Scientist: The surface our minibinder covers on Halovenus dUTP pyrophosphatase is a patch of strands and loops, rich in acidic side chains.

The target sequence is: MFKSGQFVADHLGELRETQVQPNGVDLTVDAVFEQTEPGRIGRDGKTVGERRELAPEDGYYSLPSGGYIVRYGEQITIPADHIGFLYPRSSLLRNSCMLDTAVWDAGYEGRGEGLLEVFHEIDIERGARIAQLVFADAAHVDSYDGSYQGENL

The starting binder, 91 residues long, is: MSEEEREQLERALRRAKNLFERMQYMRAWNFNESQRRIYIRKIRQTKEENPEYLGIDVDFDALEELPFEEFKAEVLATLAEMIAILEEALA

In silico complex, binder last:
């Protein structure tokens, strides 16, 4: 069962009223990064390539087509017996961009990150709403204790 | 120089430095026509906003057509010249 926007909002930090939607919470852009070195994914270990934070100009990121990592502005807590999904807002999709994220497991705490795919150049203001977070009921064995627990806090 | 003129030059300097740093890390495999358009636009804007200081020659027609390695070299040289001029003016 997907939860109400108010239920999602109750597990996040401070929000503006416009972020709380009927079935989820809109997340904002806090930072944009581009990868500067390759990563490596092995069977037994992984590294994320080095990256560099982009500087906004007059509050905007001017993004050529390419891949970027976005950090969201909101602290996210995934409650027990739930998982989180994130979907791009339609305004991002209608401007030829896609936003991807992994499933967020119960017990995760942090400010999350996602892949922003830019197929046609775009200007995005820092603090703009770009995604919607939704929670679903889910059974789980253990709480999240992965590599990104407590990230960006 | 007026406070307003100083602020405008400082803005231009920040833009030029950001562009320079980003171009330094640019590789052939992540360069595309979107990148080309944005660099050309930002360089042109910086010149047009600061005509008294940045009267340097920029061959925008060449920038539209240069292969990546020549484009990168020319953009870095142009931005380095802008930075030097702006830092001198703000000293």
């Amino acid at each position: 069962m997907f939860k109400s926007g108010q239920f999602v909002a109750d597990h996040l930090g401070e929000l503006r009223e416009t972020q709380v939607q009927p079935n989820g919470v809109d997340l904002t852009v806090d930072a944009v990064f581009e990868q500067t070195e390759p990563g490596r994914i092995g069977r037994d270990g992984k590294t994320v390539g080095e990256r560099r934070e982009l500087a906004p100009e007059d509050g905007y990121y001017s993004l050529p087509s390419g891949g970027y990592i976005v950090r969201y502005g909101e602290q996210i807590t995934i409650p027990a017996d739930h998982i989180g999904f994130l979907y791009p807002r339609s305004s991002l999709l209608r401007n030829s961009c896609m936003l991807d994220t992994a499933v967020w497991d119960a017990g995760y705490e942090g400010r999350g990150e996602g892949l922003l795919e830019v197929f046609h150049e775009i200007d995005i203001e820092r603090g703009a709403r770009i995604a919607q977070l939704v929670f679903a009921d889910a059974a789980h064995v253990d709480s999240y204790d992965g590599s990104y627990q407590g990230e960006n806090l | 120089m007026s406070e307003e003129e100083r602020e405008q030059l400082e803005r231009a300097l920040r833009r030029a430095k950001n562009l320079f740093e980003r171009m330094q890390y640019m590789r052939a495999w992540n360069f595309n026509e979107s990148q080309r358009r944005i660099y050309i636009r930002k360089i042109r804007q910086t010149k047009e906003e600061n005509p008294e200081y940045l009267g340097i020659d920029v061959d925008f027609d060449a920038l539209e057509e240069l292969p990546f390695e020549e484009f990168k070299a020319e953009v870095l040289a142009t931005l380095a010249e802008m930075i030097a001029i702006l830092e001198e003016a703000l000293a």

Colleague: Every structure and binding effect here is a computed estimate that would need confirming by experiment. Each candidate makes replacements in the parent sequence, the best binder so far, and is compared with it.

Scientist: In helix 1, binder E21 rests against target R52, while R22 pairs with target E34, touches L54 and sits near the like-charged R52. In helix 2, binder Q35 touches target P64. Could E21Q+R22E+Q35N weaken the interaction?

Colleague: Yes, it is predicted to, and no reliable pose emerges. Reversing the charge at position 22 may repel target E34.

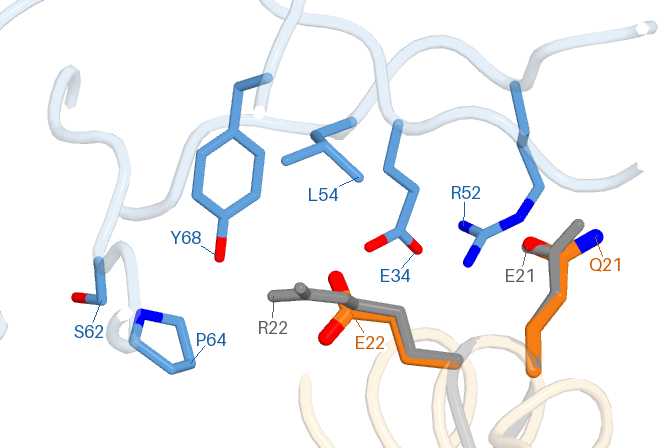
R22E and E21Q are overlaid on the parent pose near target E34, R52 and L54, with old side chains gray, new ones orange and target residues blue. Only one of the repeated predictions is pictured each time, with dashes for its possible hydrogen bonds; the text counts only contacts that most of the models share.

Scientist: Binder S34, in helix 2, touches target P64 and hydrogen-bonds to S65 and E121. Is E21N+R22V+S34Y worth pursuing?

Colleague: No, it is expected to bind worse, and its placement is uncertain. Valine cannot form R22's salt bridge, and tyrosine may crowd the serine's site.

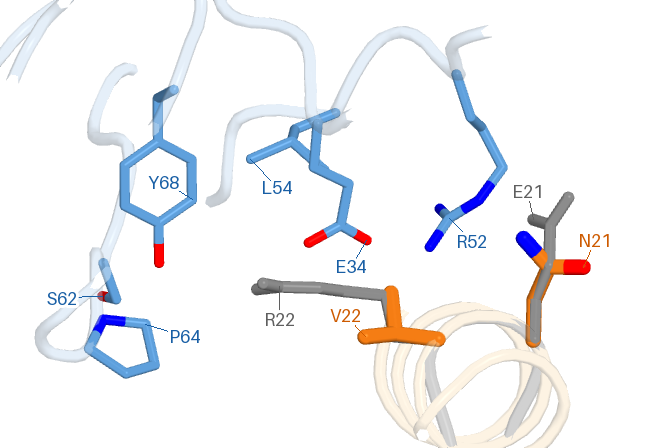
R22V and E21N are overlaid on the parent pose near target E34, R52 and L54.

Scientist: Binder Y25 lies against target R52, and binder loop residue N32 hydrogen-bonds to target S65. Does Y25R+N32Q compromise binding?

Colleague: Yes, in the prediction, which leaves the new contacts unresolved. Arginine may repel target R52, and glutamine may overreach S65.

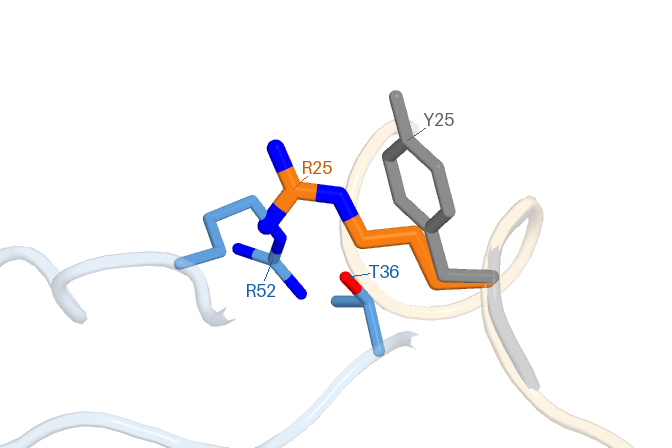
Y25R is overlaid on the parent pose beside target T36 and R52.

Scientist: Binder R11 grazes target D58, while R15 and K42 form salt bridges with target E57. Could R11Y+R15L+K42R weaken the interaction?

Colleague: Yes, modelled binding weakens, with no dependable pose. Removing positive charge beside this acidic loop is a plausible cause.

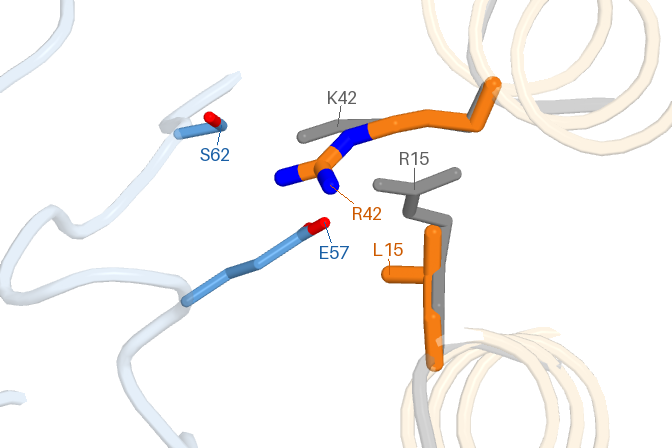
K42R and R15L are overlaid on the parent pose near target E57 and S62.

Scientist: Binder N18, in helix 1, only brushes target A55. Is N18V+K42I, which also replaces the lysine facing target E57, worth pursuing?

Colleague: No, predicted binding is worse and the pose unclear. Isoleucine cannot pair with glutamate, though N18V may contribute too.

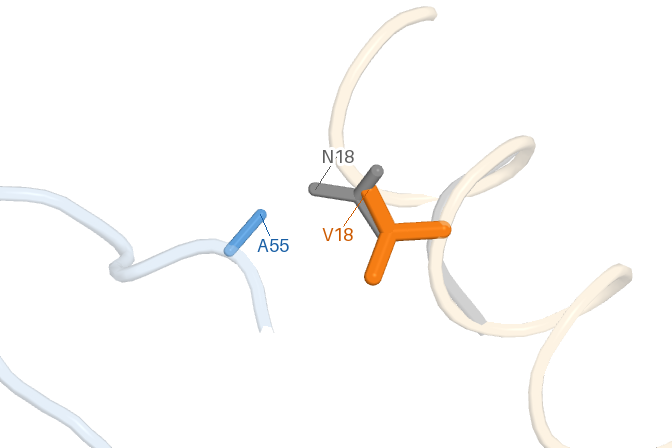
N18V is overlaid on the parent pose beside target A55.

Scientist: Binder R37, in helix 2, pairs with target E121, and Y25 covers target R52. Does Y25K+R37G compromise binding?

Colleague: Yes, it is predicted to, with no convincing placement. Lysine may repel target R52, while glycine gives up the salt bridge and may loosen the helix.

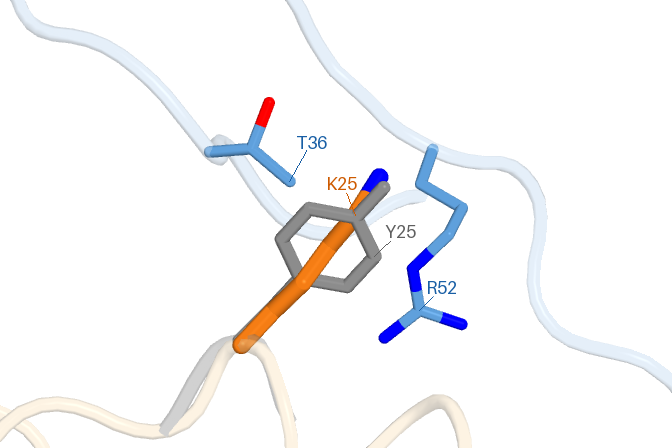
Y25K is overlaid on the parent pose beside target T36 and R52.

Scientist: Could R15M+Q35E, replacing partners of target E57 and P64 respectively, weaken the interaction?

Colleague: Yes, computed binding falls, and the contacts are uncertain. Both replacements make the binder more negative, which probably suits this acidic surface poorly.

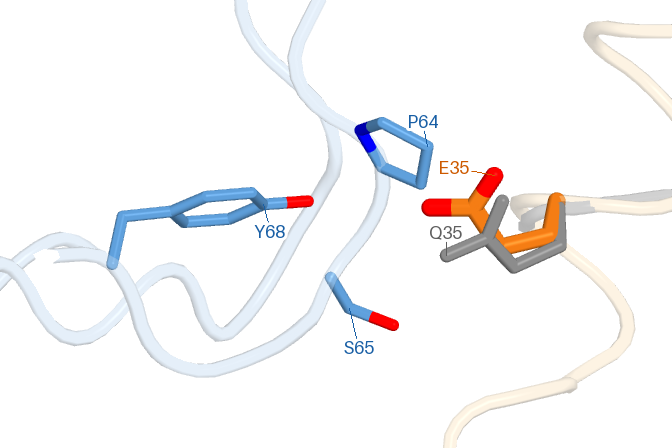
Q35E is overlaid on the parent pose near target P64, S65 and Y68.

Scientist: Is R15L+R22F+N32T worth pursuing? The old residues engage target E57, E34 and S65 respectively.

Colleague: No, it is expected to bind worse, and no clear pose emerges. Hydrophobic side chains probably cannot make up for the arginines' salt bridges.

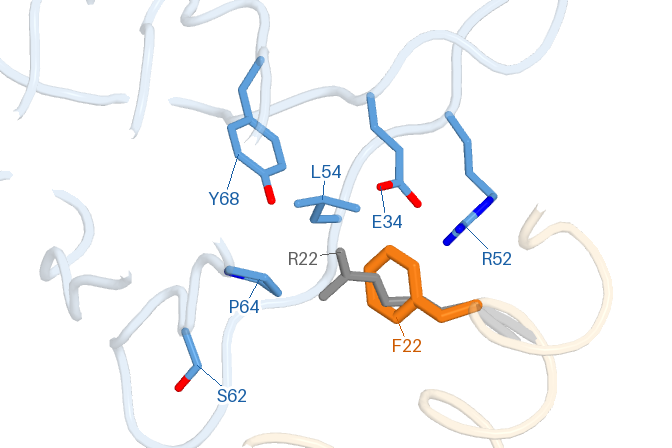
R22F is overlaid on the parent pose near target E34, R52 and L54.

Scientist: Binder Q35 and I38 both touch target P64, and R22 pairs with target E34. Does R22D+Q35V+I38R compromise binding?

Colleague: Yes, the prediction is worse, without a trustworthy pose. Aspartate may repel target E34, and arginine may suit the nonpolar proline ring poorly.

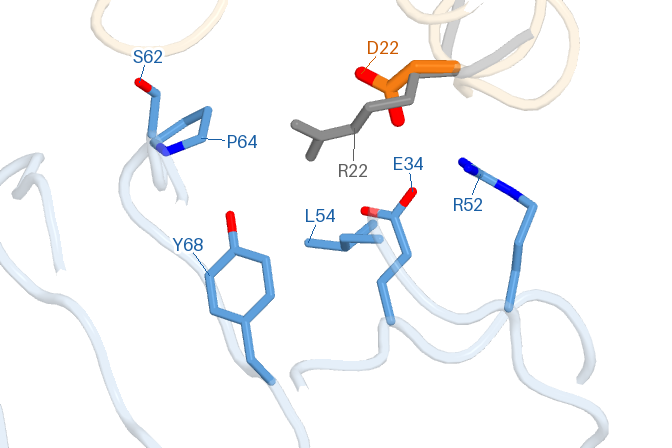
R22D is overlaid on the parent pose near target E34, R52 and L54.

Scientist: Could R15M+E21K+S34P weaken the interaction? The old residues meet target E57, R52 and the S65 loop respectively.

Colleague: Yes, it is predicted to, and the placement is unsettled. Lysine may repel target R52, methionine forms no salt bridge, and proline lacks serine's hydrogen-bonding hydroxyl.

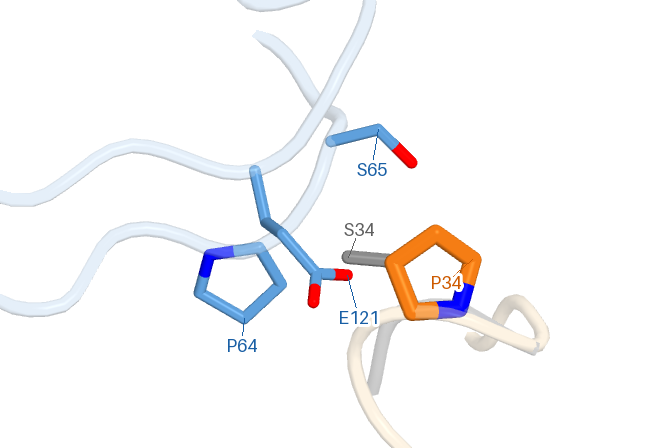
S34P is overlaid on the parent pose near target P64, S65 and E121.

Scientist: Binder loop residues N30 and E52 make no consistent contact with the target. Is N30R+E52K worth pursuing?

Colleague: Yes, it is predicted to bind better and becomes the parent sequence. R30 forms a salt bridge with target E34 and hydrogen-bonds to the G67 backbone. Binder R22 gains a hydrogen bond to target S62's backbone, and I38 reaches target E121. R30 seems the likelier contributor, although K52, still without a partner, could help through overall charge.

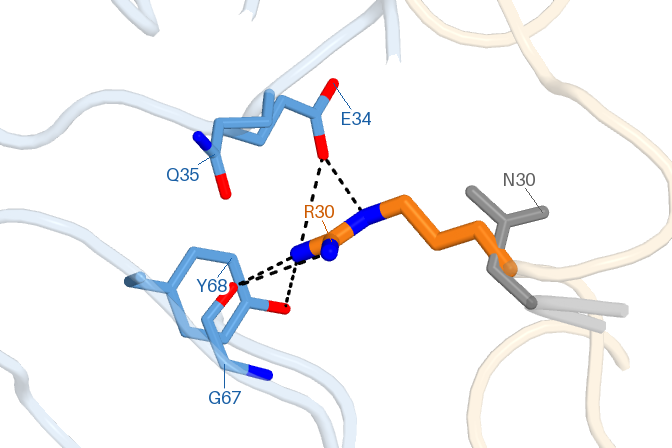
N30R is shown with target E34, Q35, G67 and Y68.

Scientist: Binder I38 now touches target P64 and E121, while F20 in helix 1 and T78 in helix 4 lack lasting contacts. Does F20H+I38F+T78A compromise binding?

Colleague: No, it is a large predicted improvement, and all three replacements enter the parent sequence. F38 lies against target S62 and P64, while H20 and A78 remain unengaged. Binder R11 gains salt bridges with target E57 and D58, and W29 meets target Q35, although binder N32 and S34 lose some contacts. The aromatic ring may fit the proline better, but its share isn't isolated.

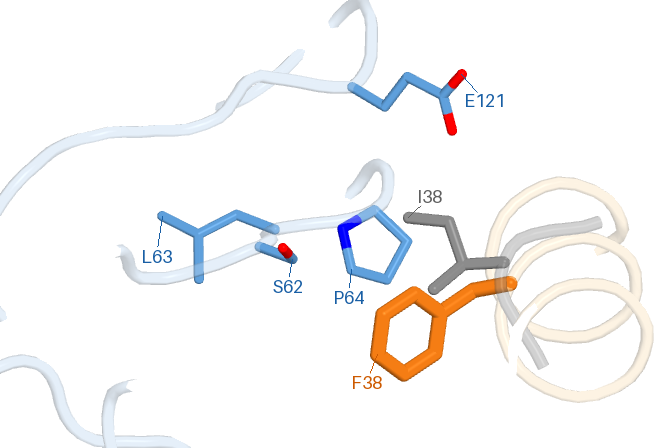
I38F is shown with target S62, L63, P64 and E121.

Scientist: In the binder's loop, W29 rests on target Q35 and E37, while R30 engages target E34, G67 and Y68. Could W29H+R30Y weaken the interaction?

Colleague: Yes, modelled binding is far weaker. H29 holds no stable contact, Y30 merely skims target Q35, and binder R11 loses target E57. The loop probably needs tryptophan's broad surface, arginine's charge, or both.

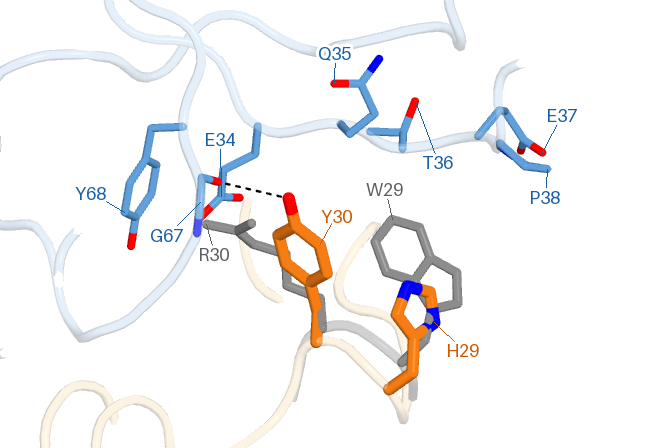
R30Y and W29H are shown with target E34, Q35, E37, G67 and Y68.

Scientist: Binder E21 now pairs with target R52, Y25 touches target T36 and R52, and F38 covers target S62 and P64. Is E21D+Y25F+F38V worth pursuing?

Colleague: No, it is expected to bind far worse. D21 keeps the salt bridge but loses its packing, F25 loses target T36, and V38 touches target P64 and E121 but not S62. Nearby contacts shift too. Each side chain shrinks, so poorer packing is a plausible cause.

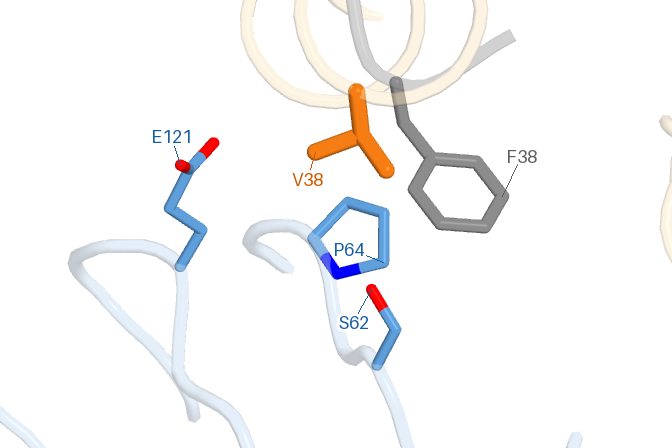
F38V is shown with target S62, P64 and E121.

Scientist: Binder A16 in helix 1, E65 in helix 3 and loop residue P67 have no regular target partners. Does A16V+E65R+P67G compromise binding?

Colleague: No, its prediction roughly matches the parent sequence, which stays. The new residues also lack partners, probably explaining the tolerance, though binder R11 loses target E57.

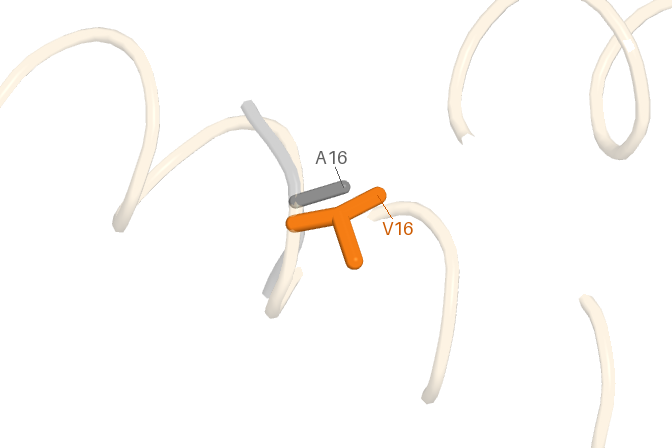
A16V is shown with no target residue close enough to draw.

Scientist: Binder R11 pairs with target E57 and D58, loop residue R27 engages target T36 and E37, and R41 in helix 2 pairs with target E121. Could R11K+R27K+R41E weaken the interaction?

Colleague: Unlikely; predicted binding stays similar, and the parent sequence is kept. K11 retains only target D58. K27 keeps target E37 and touches T36 without the former backbone hydrogen bond. E41 disengages, and binder W29 loses target E37. The lysines may preserve enough charge pairing, and the bridge to target E121 seems dispensable.

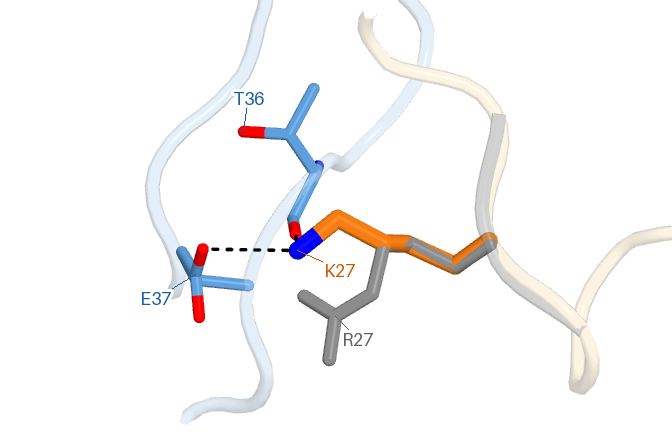
R27K is shown with target T36 and E37.

Scientist: Which design comes out best overall?

Colleague: The one carrying F20H+N30R+I38F+E52K+T78A, with a confidently modelled interface and far better predicted binding than the start.

Its sequence is: MSEEEREQLERALRRAKNLHERMQYMRAWRFNESQRRFYIRKIRQTKEENPKYLGIDVDFDALEELPFEEFKAEVLAALAEMIAILEEALA

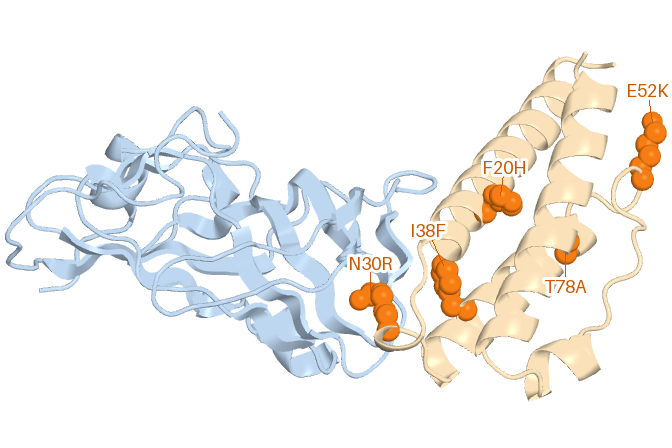
The final complex shows the target in pale blue and the binder in pale orange, with side chains that differ from the start as orange spheres.

Scientist: What does this target want from a binder?

Colleague: The predictions favor positive side chains facing its acidic residues: binder R22 and R30 at target E34, binder R15 and K42 at target E57, and arginine or lysine at binder positions 11 and 27 for target D58 and E37. They also favor aromatic packing, with F38 on target S62 and P64, W29 on target Q35, and Y25 on target T36 and R52. Binder E21 complements target R52, and the small, polar N32 and S34 hydrogen-bond to target S65's backbone.

Because the replacements come in groups, individual roles remain inferences. Still, the predictions argue against removing positive charge near target E34 or E57, adding it at binder positions 21 or 25, shrinking the packing side chains, or putting tyrosine or proline at binder position 34.